Mutating an antibody Fv against beta-hydroxyacyl-ACP dehydratase

The starting design is an antibody Fv that lies across a helix, neighbouring strands and loops of a beta-hydroxyacyl-ACP dehydratase from unclassified Elusimicrobiota. All structures and binding effects here are computed rather than measured, and may be mistaken.

Target sequence: MTPAEVLKLLPRARPARFIDEILELDAEHITAKYTWREEDCAGHFPGNPVVPGVKMLEMGVQTGCVAWGLYLNEGRPPEGSPARSFSRVEKGSFKKMVRPGDTVVCTARASAAGDGLIEVDAVFSGGPQDGESAFTGAIR

Starting design: VH: QVQLVQSGAEVKKPGASVKVSCKAFGYISTEQPLHWVRQAPGQGLEWVGWIVLAYDLMNYAQKFQGRVTMTRDTSISTAYMELSRLRSDDTAVYYCARNLNGNWDIWGSDYWGQGTMVTVSS VL: DIQMTQSPSSVSASVGDRVTIACRASQSIDNELNWYQQRPGKAPQLLIYAASTLYSGVPSRFSGSGSGTDFTLTINSLQPEDFATYYCQQALTFTLTFGGGTKLEIK

Numbering is sequential along each chain, not by an antibody scheme. On the helix, heavy Glu31 forms a salt bridge with target Lys55, while heavy Trp50 and Leu57 rest against target Leu57. Heavy Trp104, Asp105 and Trp107 gather around target Phe94, joined by light Phe94.

Round 1 makes heavy Trp50Met + Met58Tyr + Asp105Val. Heavy Trp50 touches target Leu57, heavy Met58 shares a backbone hydrogen bond with target Phe86, and heavy Asp105 meets target Phe94. Against the starting design, the variant loses heavily on predicted affinity. No reliable pose emerges, so the cause is unclear, and the starting design stays.

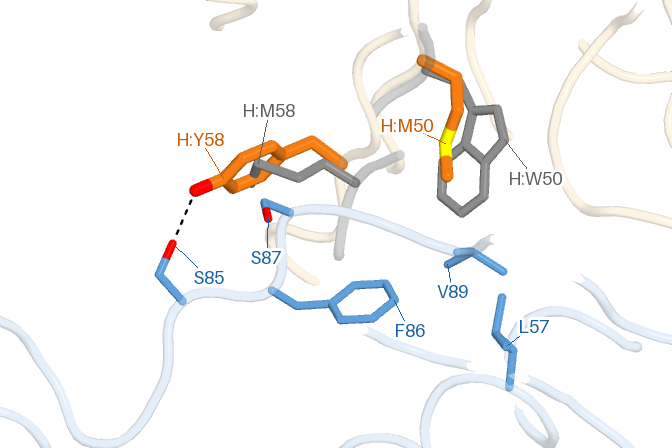
Heavy Met58Tyr + Trp50Met near target Leu57, Ser85 and Phe86, with old side chains gray, new ones orange and target residues blue. Only one of the repeated predictions is pictured each time, with dashes for its possible hydrogen bonds; the text goes by what most predictions agree on, which may be fewer bonds.

Round 2 tries heavy Glu31Pro + Leu57Phe with light Leu92Ile. The old heavy residues contact target Lys55 and Leu57 respectively, and light Leu92 grazes target Gly92 and Ser93. Per the model, the set probably lowers affinity sharply. The variant cannot be placed with confidence, though proline necessarily forfeits the salt bridge.

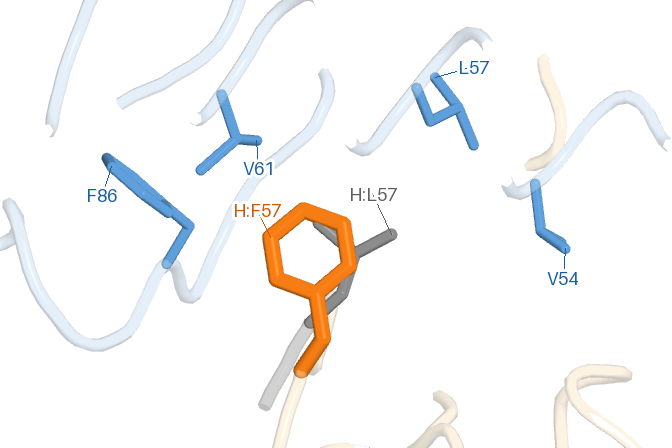
Heavy Leu57Phe, laid onto the earlier pose, near target Val54, Leu57, Val61 and Phe86.

Round 3 introduces heavy Asp56Gly + Asn101Asp + Asp105Tyr. Heavy Asp56 in CDR-H2 brushes target Arg84; in CDR-H3, Asn101 has no stable partner and Asp105 lies against target Phe94. The combination seems favorable to predicted binding and becomes the best design so far. Heavy Tyr105 spans target Phe94, Lys96 and Met97, hydrogen-bonding to the backbone of the latter two, while heavy Asp101 grazes target His44. Heavy Gly56 pairs its backbone with target Ser87 as heavy Met58 loses its bond to target Phe86. Tyrosine's broad ring and glycine's flexibility may both help.

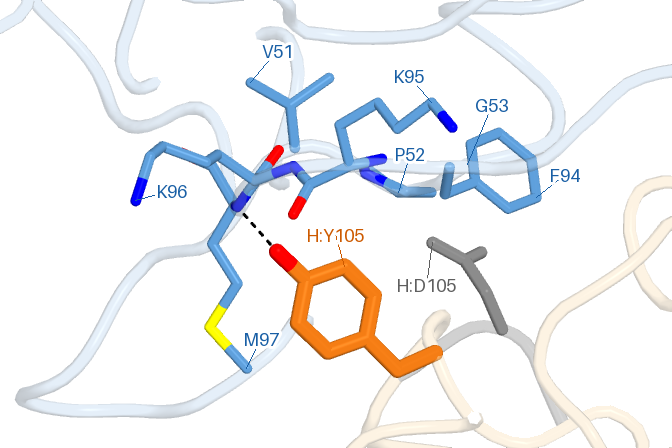
Heavy Asp105Tyr beside target Phe94, Lys96 and Met97.

Round 4 pairs heavy Glu31Tyr with light Leu92Asn. At this stage the glutamate only skims target Val54 and Lys55, and the leucine target Ser93 and Phe94. With both mutations in place, the binder is predicted to fall far short of the best design so far. The tyrosine settles on target Val54 and Lys55 and the asparagine on target Lys91, but heavy Tyr55 loses its backbone hydrogen bond to target Arg14. Added contact may not repay the removal of a negative charge near target Lys55.

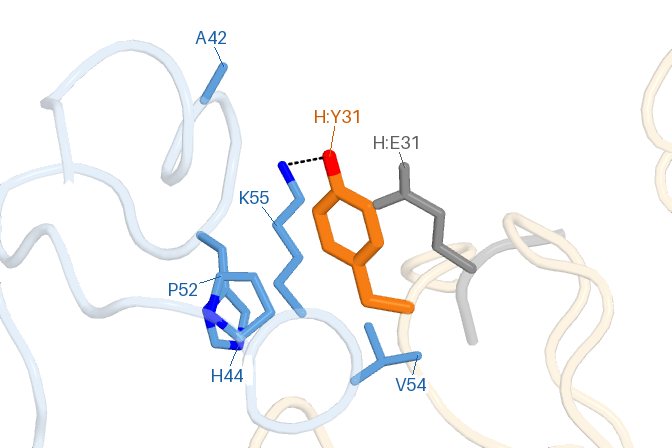
Heavy Glu31Tyr beside target Val54 and Lys55.

Round 5 makes heavy Gly102Asp + Tyr105Asp. The glycine backbone bonds to target His44, and the tyrosine covers target Phe94, Lys96 and Met97. Against the best design so far, this variant loses on computed affinity. Heavy Asp102 merely brushes target Phe45, heavy Asp105 retains only target Phe94, and the bond to target Arg14 disappears. Aspartate is probably too short to cover the ring's patch.

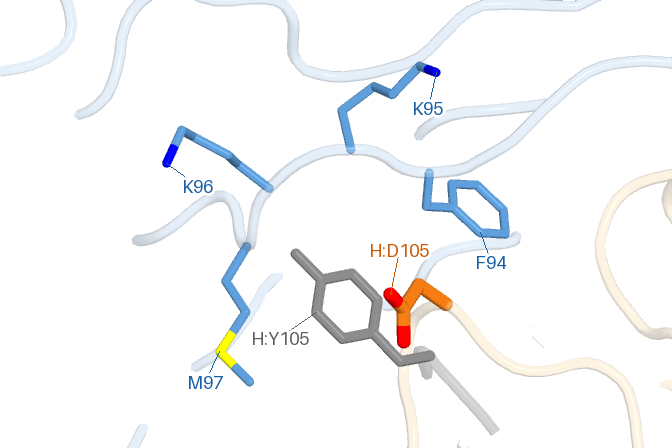
Heavy Tyr105Asp beside target Phe94, Lys95, Lys96 and Met97.

Round 6 alters CDR-H2 with heavy Trp50Ser + Tyr55Arg + Asn59Asp. The tryptophan and asparagine both contact target Val89, while the tyrosine lies among target Pro15, Phe18, Val54, Lys55 and Glu58. The model suggests that these mutations greatly lower affinity. It finds no dependable pose, but exchanging two aromatic rings for polar groups plausibly strips away hydrophobic packing.

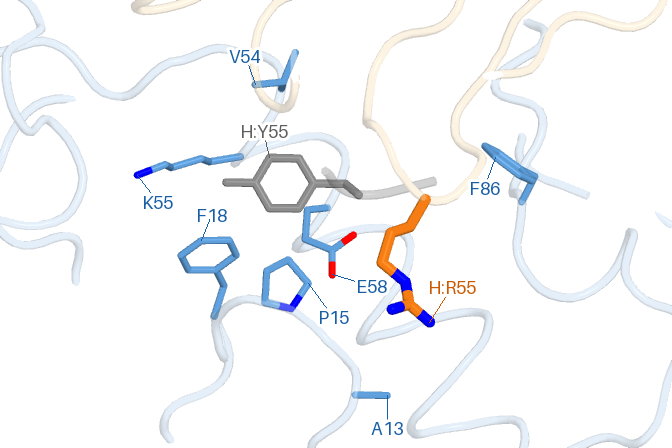
Heavy Tyr55Arg, laid onto the earlier pose, among target Pro15, Phe18, Lys55 and Glu58.

Round 7 combines heavy Gly102Asp + Trp104Met + Tyr105Asp. Beyond the residues changed in round 5, it replaces a tryptophan touching target His44, Pro52, Gly53, Phe94 and Met97. Placed in the best design so far, the trio appears unfavorable to modelled binding. All three new side chains make only glancing contact. Since the other two mutations already lose without it, the methionine cannot be singled out.

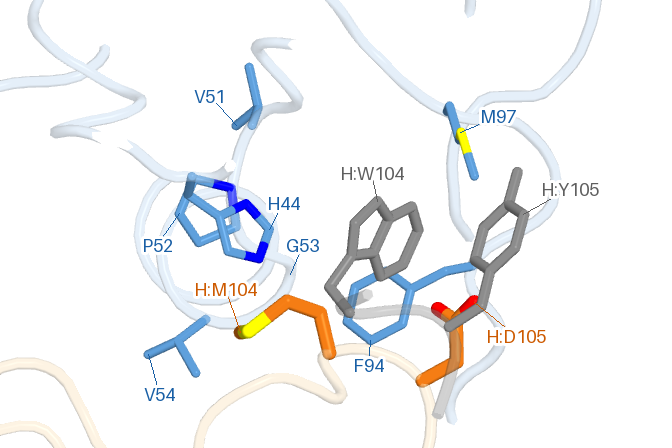
Heavy Trp104Met + Tyr105Asp near target His44, Gly53, Phe94 and Met97.

Round 8 tries heavy Tyr55Leu + Gly102Ser + Asn103Gln. The tyrosine bridges the target helix and the loop bearing Pro15 and Phe18, the glycine bonds to target His44, and the asparagine skims target His44 and Phe45. So mutated, the binder is expected to underperform the best design so far. Leucine keeps the helix contacts but lets go of the loop, perhaps for lack of reach. Serine loses the bond to target His44, although glutamine now leans on target Phe45.

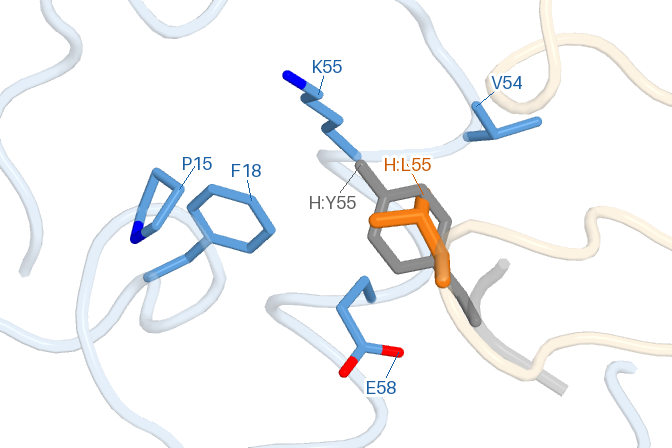
Heavy Tyr55Leu with target Pro15, Phe18, Val54, Lys55 and Glu58.

Round 9 makes heavy Pro33Leu + Trp104Met + Tyr105Glu. The proline sits on target Val54, and both aromatics contact target Phe94 and Met97. The variant loses to the best design so far on predicted affinity. Leucine still meets target Val54 and methionine finds packing of its own, but glutamate holds no lasting contact. This suggests that even a longer acid cannot stand in for the tyrosine.

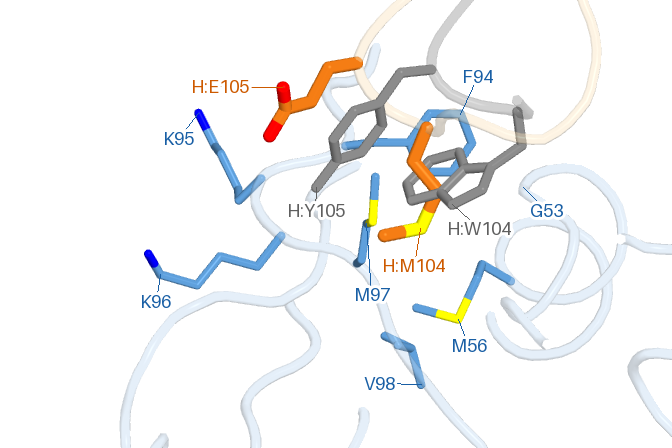
Heavy Trp104Met + Tyr105Glu near target Met56, Phe94, Lys96 and Met97.

Round 10 turns to light Glu32Lys + Leu92Asp. The glutamate in CDR-L1 has no regular partner, and the leucine in CDR-L3 grazes target Ser93 and Phe94. Per the model, the pair probably boosts affinity, and it is carried forward. Light Lys32 hydrogen-bonds to the backbone of target Phe94, while light Asp92 stays peripheral and heavy Trp104 leaves target Phe94. A lysine can donate a hydrogen bond to a backbone carbonyl where a glutamate cannot, which may explain the gain.

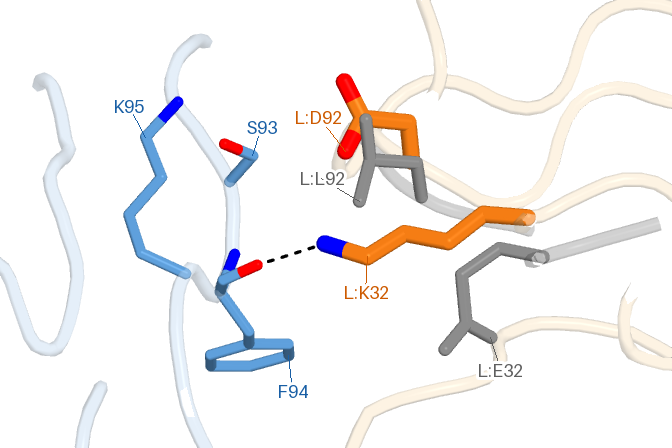
Light Glu32Lys + Leu92Asp beside target Ser93, Phe94 and Lys95.

Round 11 joins heavy Trp104Gly + Tyr105Asp with light Thr93Ser. The tryptophan now lies against target His44, Phe45 and Val50 through Pro52, the tyrosine covers target Phe94 and Met97, and the threonine brushes target Gly92. These mutations seem unfavorable to predicted binding relative to the best design so far. The serine behaves much like threonine, but the glycine makes only faint contact, the aspartate misses target Met97, and heavy Trp107 slips off target Val54. Losing both rings probably leaves too little packing.

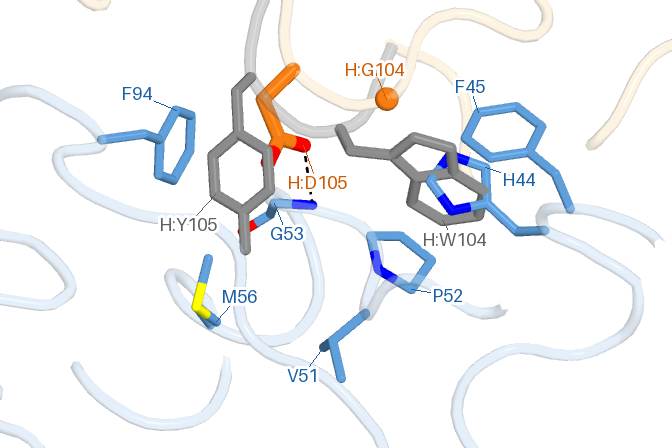
Heavy Trp104Gly + Tyr105Asp near target His44, Phe45, Pro52 and Phe94.

Round 12 combines heavy Gly102Trp with light Lys32Ile + Phe94Leu. The glycine skims target Phe45, the lysine bonds to target Phe94, and the phenylalanine covers target Leu57, Val89 and Lys91 through Phe94. With these in place, the binder roughly matches the best design so far in predicted affinity and does not replace it. The tryptophan hydrogen-bonds to target His44, the isoleucine loses the lysine's bond, and the leucine retains target Leu57, Gly92 and Phe94. Gains and losses may cancel.

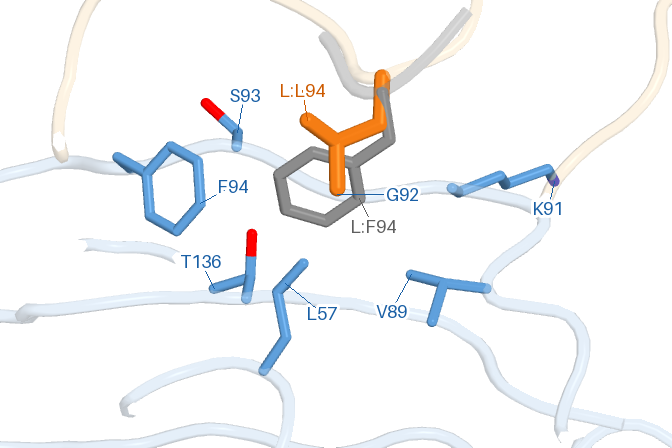
Light Phe94Leu among target Leu57, Val89, Gly92 and Phe94.

Round 13 makes heavy Glu31Ile + Trp107Met with light Phe94Asn. The glutamate lightly touches target Val54 and Lys55, and both aromatics press on target Leu57 and Phe94. Against the best design so far, the variant loses by a wide margin on computed affinity. No trustworthy pose is available, but a polar asparagine and a smaller methionine would plausibly serve this hydrophobic patch poorly.

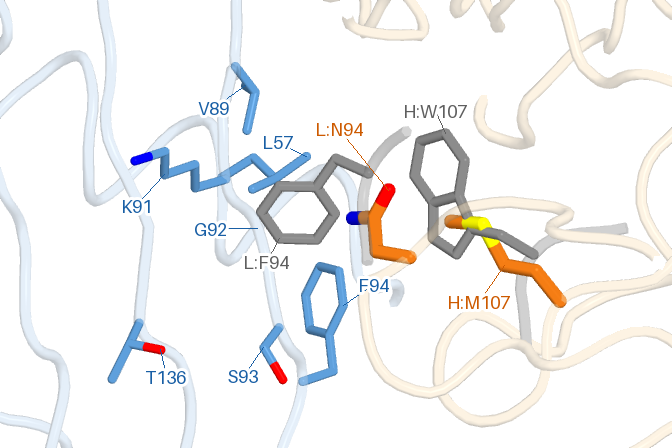
Light Phe94Asn and heavy Trp107Met near target Leu57, Val89 and Phe94.

Round 14 tries heavy Gly102Ile + Trp104Gly with light Phe94Val. The glycine grazes target Phe45, the tryptophan rests on the target loop from His44 to Pro52, and the phenylalanine covers target Leu57 and the strand around Gly92. The model indicates that the set probably raises affinity, and it is kept. Light Val94 pairs its backbone with target Gly92 while still touching target Phe94. Heavy Ile102 has no steady partner, but heavy Asp101 now hydrogen-bonds to target His44 and Gly53. Smaller side chains may let both loops approach more closely. Unlike in round 11, heavy Gly104 here has Tyr105 beside it.

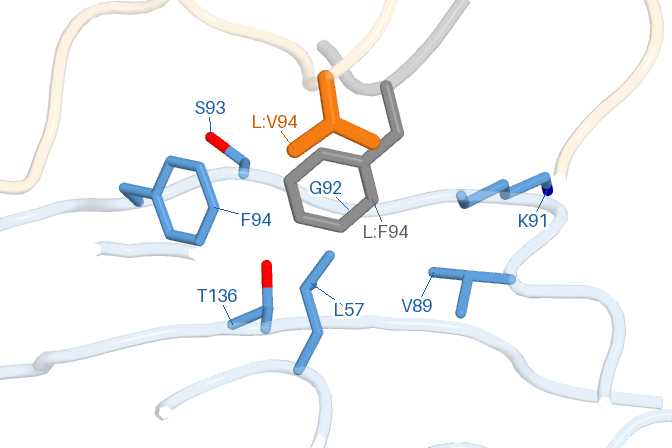
Light Phe94Val beside target Gly92, Ser93 and Phe94.

Round 15 makes heavy Asp101Asn + Tyr105Asp with light Val94Phe, each a return to the starting residue. The aspartate holds target His44 and Gly53, the tyrosine target Phe94, Lys96 and Met97, and the valine target Gly92 and Phe94. Placed in the best design so far, the reversions appear unfavorable to modelled binding. The phenylalanine packs more widely but lacks the backbone bond, both heavy replacements shed contacts, and heavy Gly56 and Met58 lose their bonds to target Ser87. Broader packing at one site apparently cannot offset these losses.

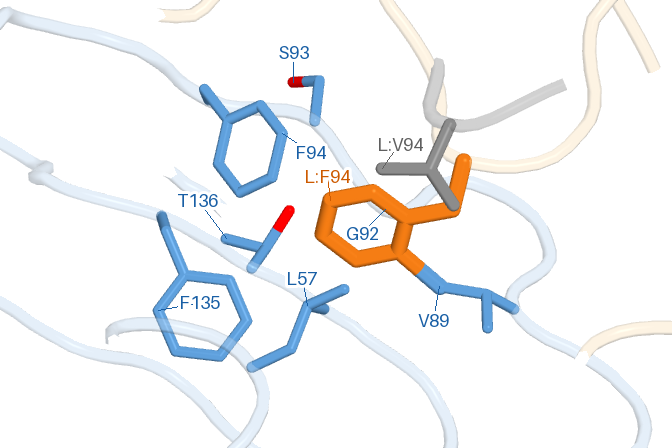
Light Val94Phe among target Leu57, Val89, Gly92, Phe94 and Phe135.

The best design overall comes from round 14 and is predicted to bind far better than the start, with a confidently modelled interface. It carries heavy Asp56Gly + Asn101Asp + Gly102Ile + Trp104Gly + Asp105Tyr and light Glu32Lys + Leu92Asp + Phe94Val.

Final design: VH: QVQLVQSGAEVKKPGASVKVSCKAFGYISTEQPLHWVRQAPGQGLEWVGWIVLAYGLMNYAQKFQGRVTMTRDTSISTAYMELSRLRSDDTAVYYCARNLDINGYIWGSDYWGQGTMVTVSS VL: DIQMTQSPSSVSASVGDRVTIACRASQSIDNKLNWYQQRPGKAPQLLIYAASTLYSGVPSRFSGSGSGTDFTLTINSLQPEDFATYYCQQADTVTLTFGGGTKLEIK

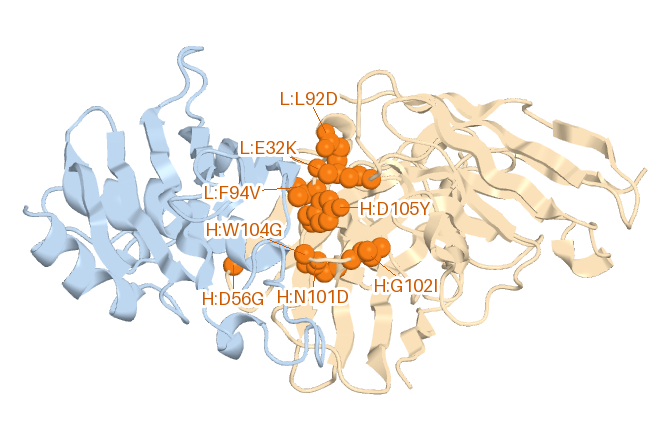
The whole final complex, with the target pale blue, the binder pale orange and side chains that differ from the start as orange spheres.

The predictions favor a binder that hydrogen-bonds to the target backbone between Ser87 and Phe94, here through heavy Gly56, Met58 and Asn59 and light Lys32 and Val94. They favor aromatic packing alongside: heavy Tyr105 over target Phe94, Lys96 and Met97, heavy Trp50 and Trp107 around target Leu57, and heavy Tyr55 between the helix and target Phe18. Acids suit heavy position 31, opposite target Lys55, and heavy position 101, by target His44 and Gly53. Light position 94 appears to need a hydrophobic side chain, though a small one serves, and heavy position 104 can shed its bulk in suitable company.

The predictions disfavor acids at heavy position 105, removal of the heavy Glu31 charge, loss of the rings at heavy positions 50, 55 and 107, and a polar residue at light position 94. Because every round changes several residues together, these preferences for single positions remain inferences.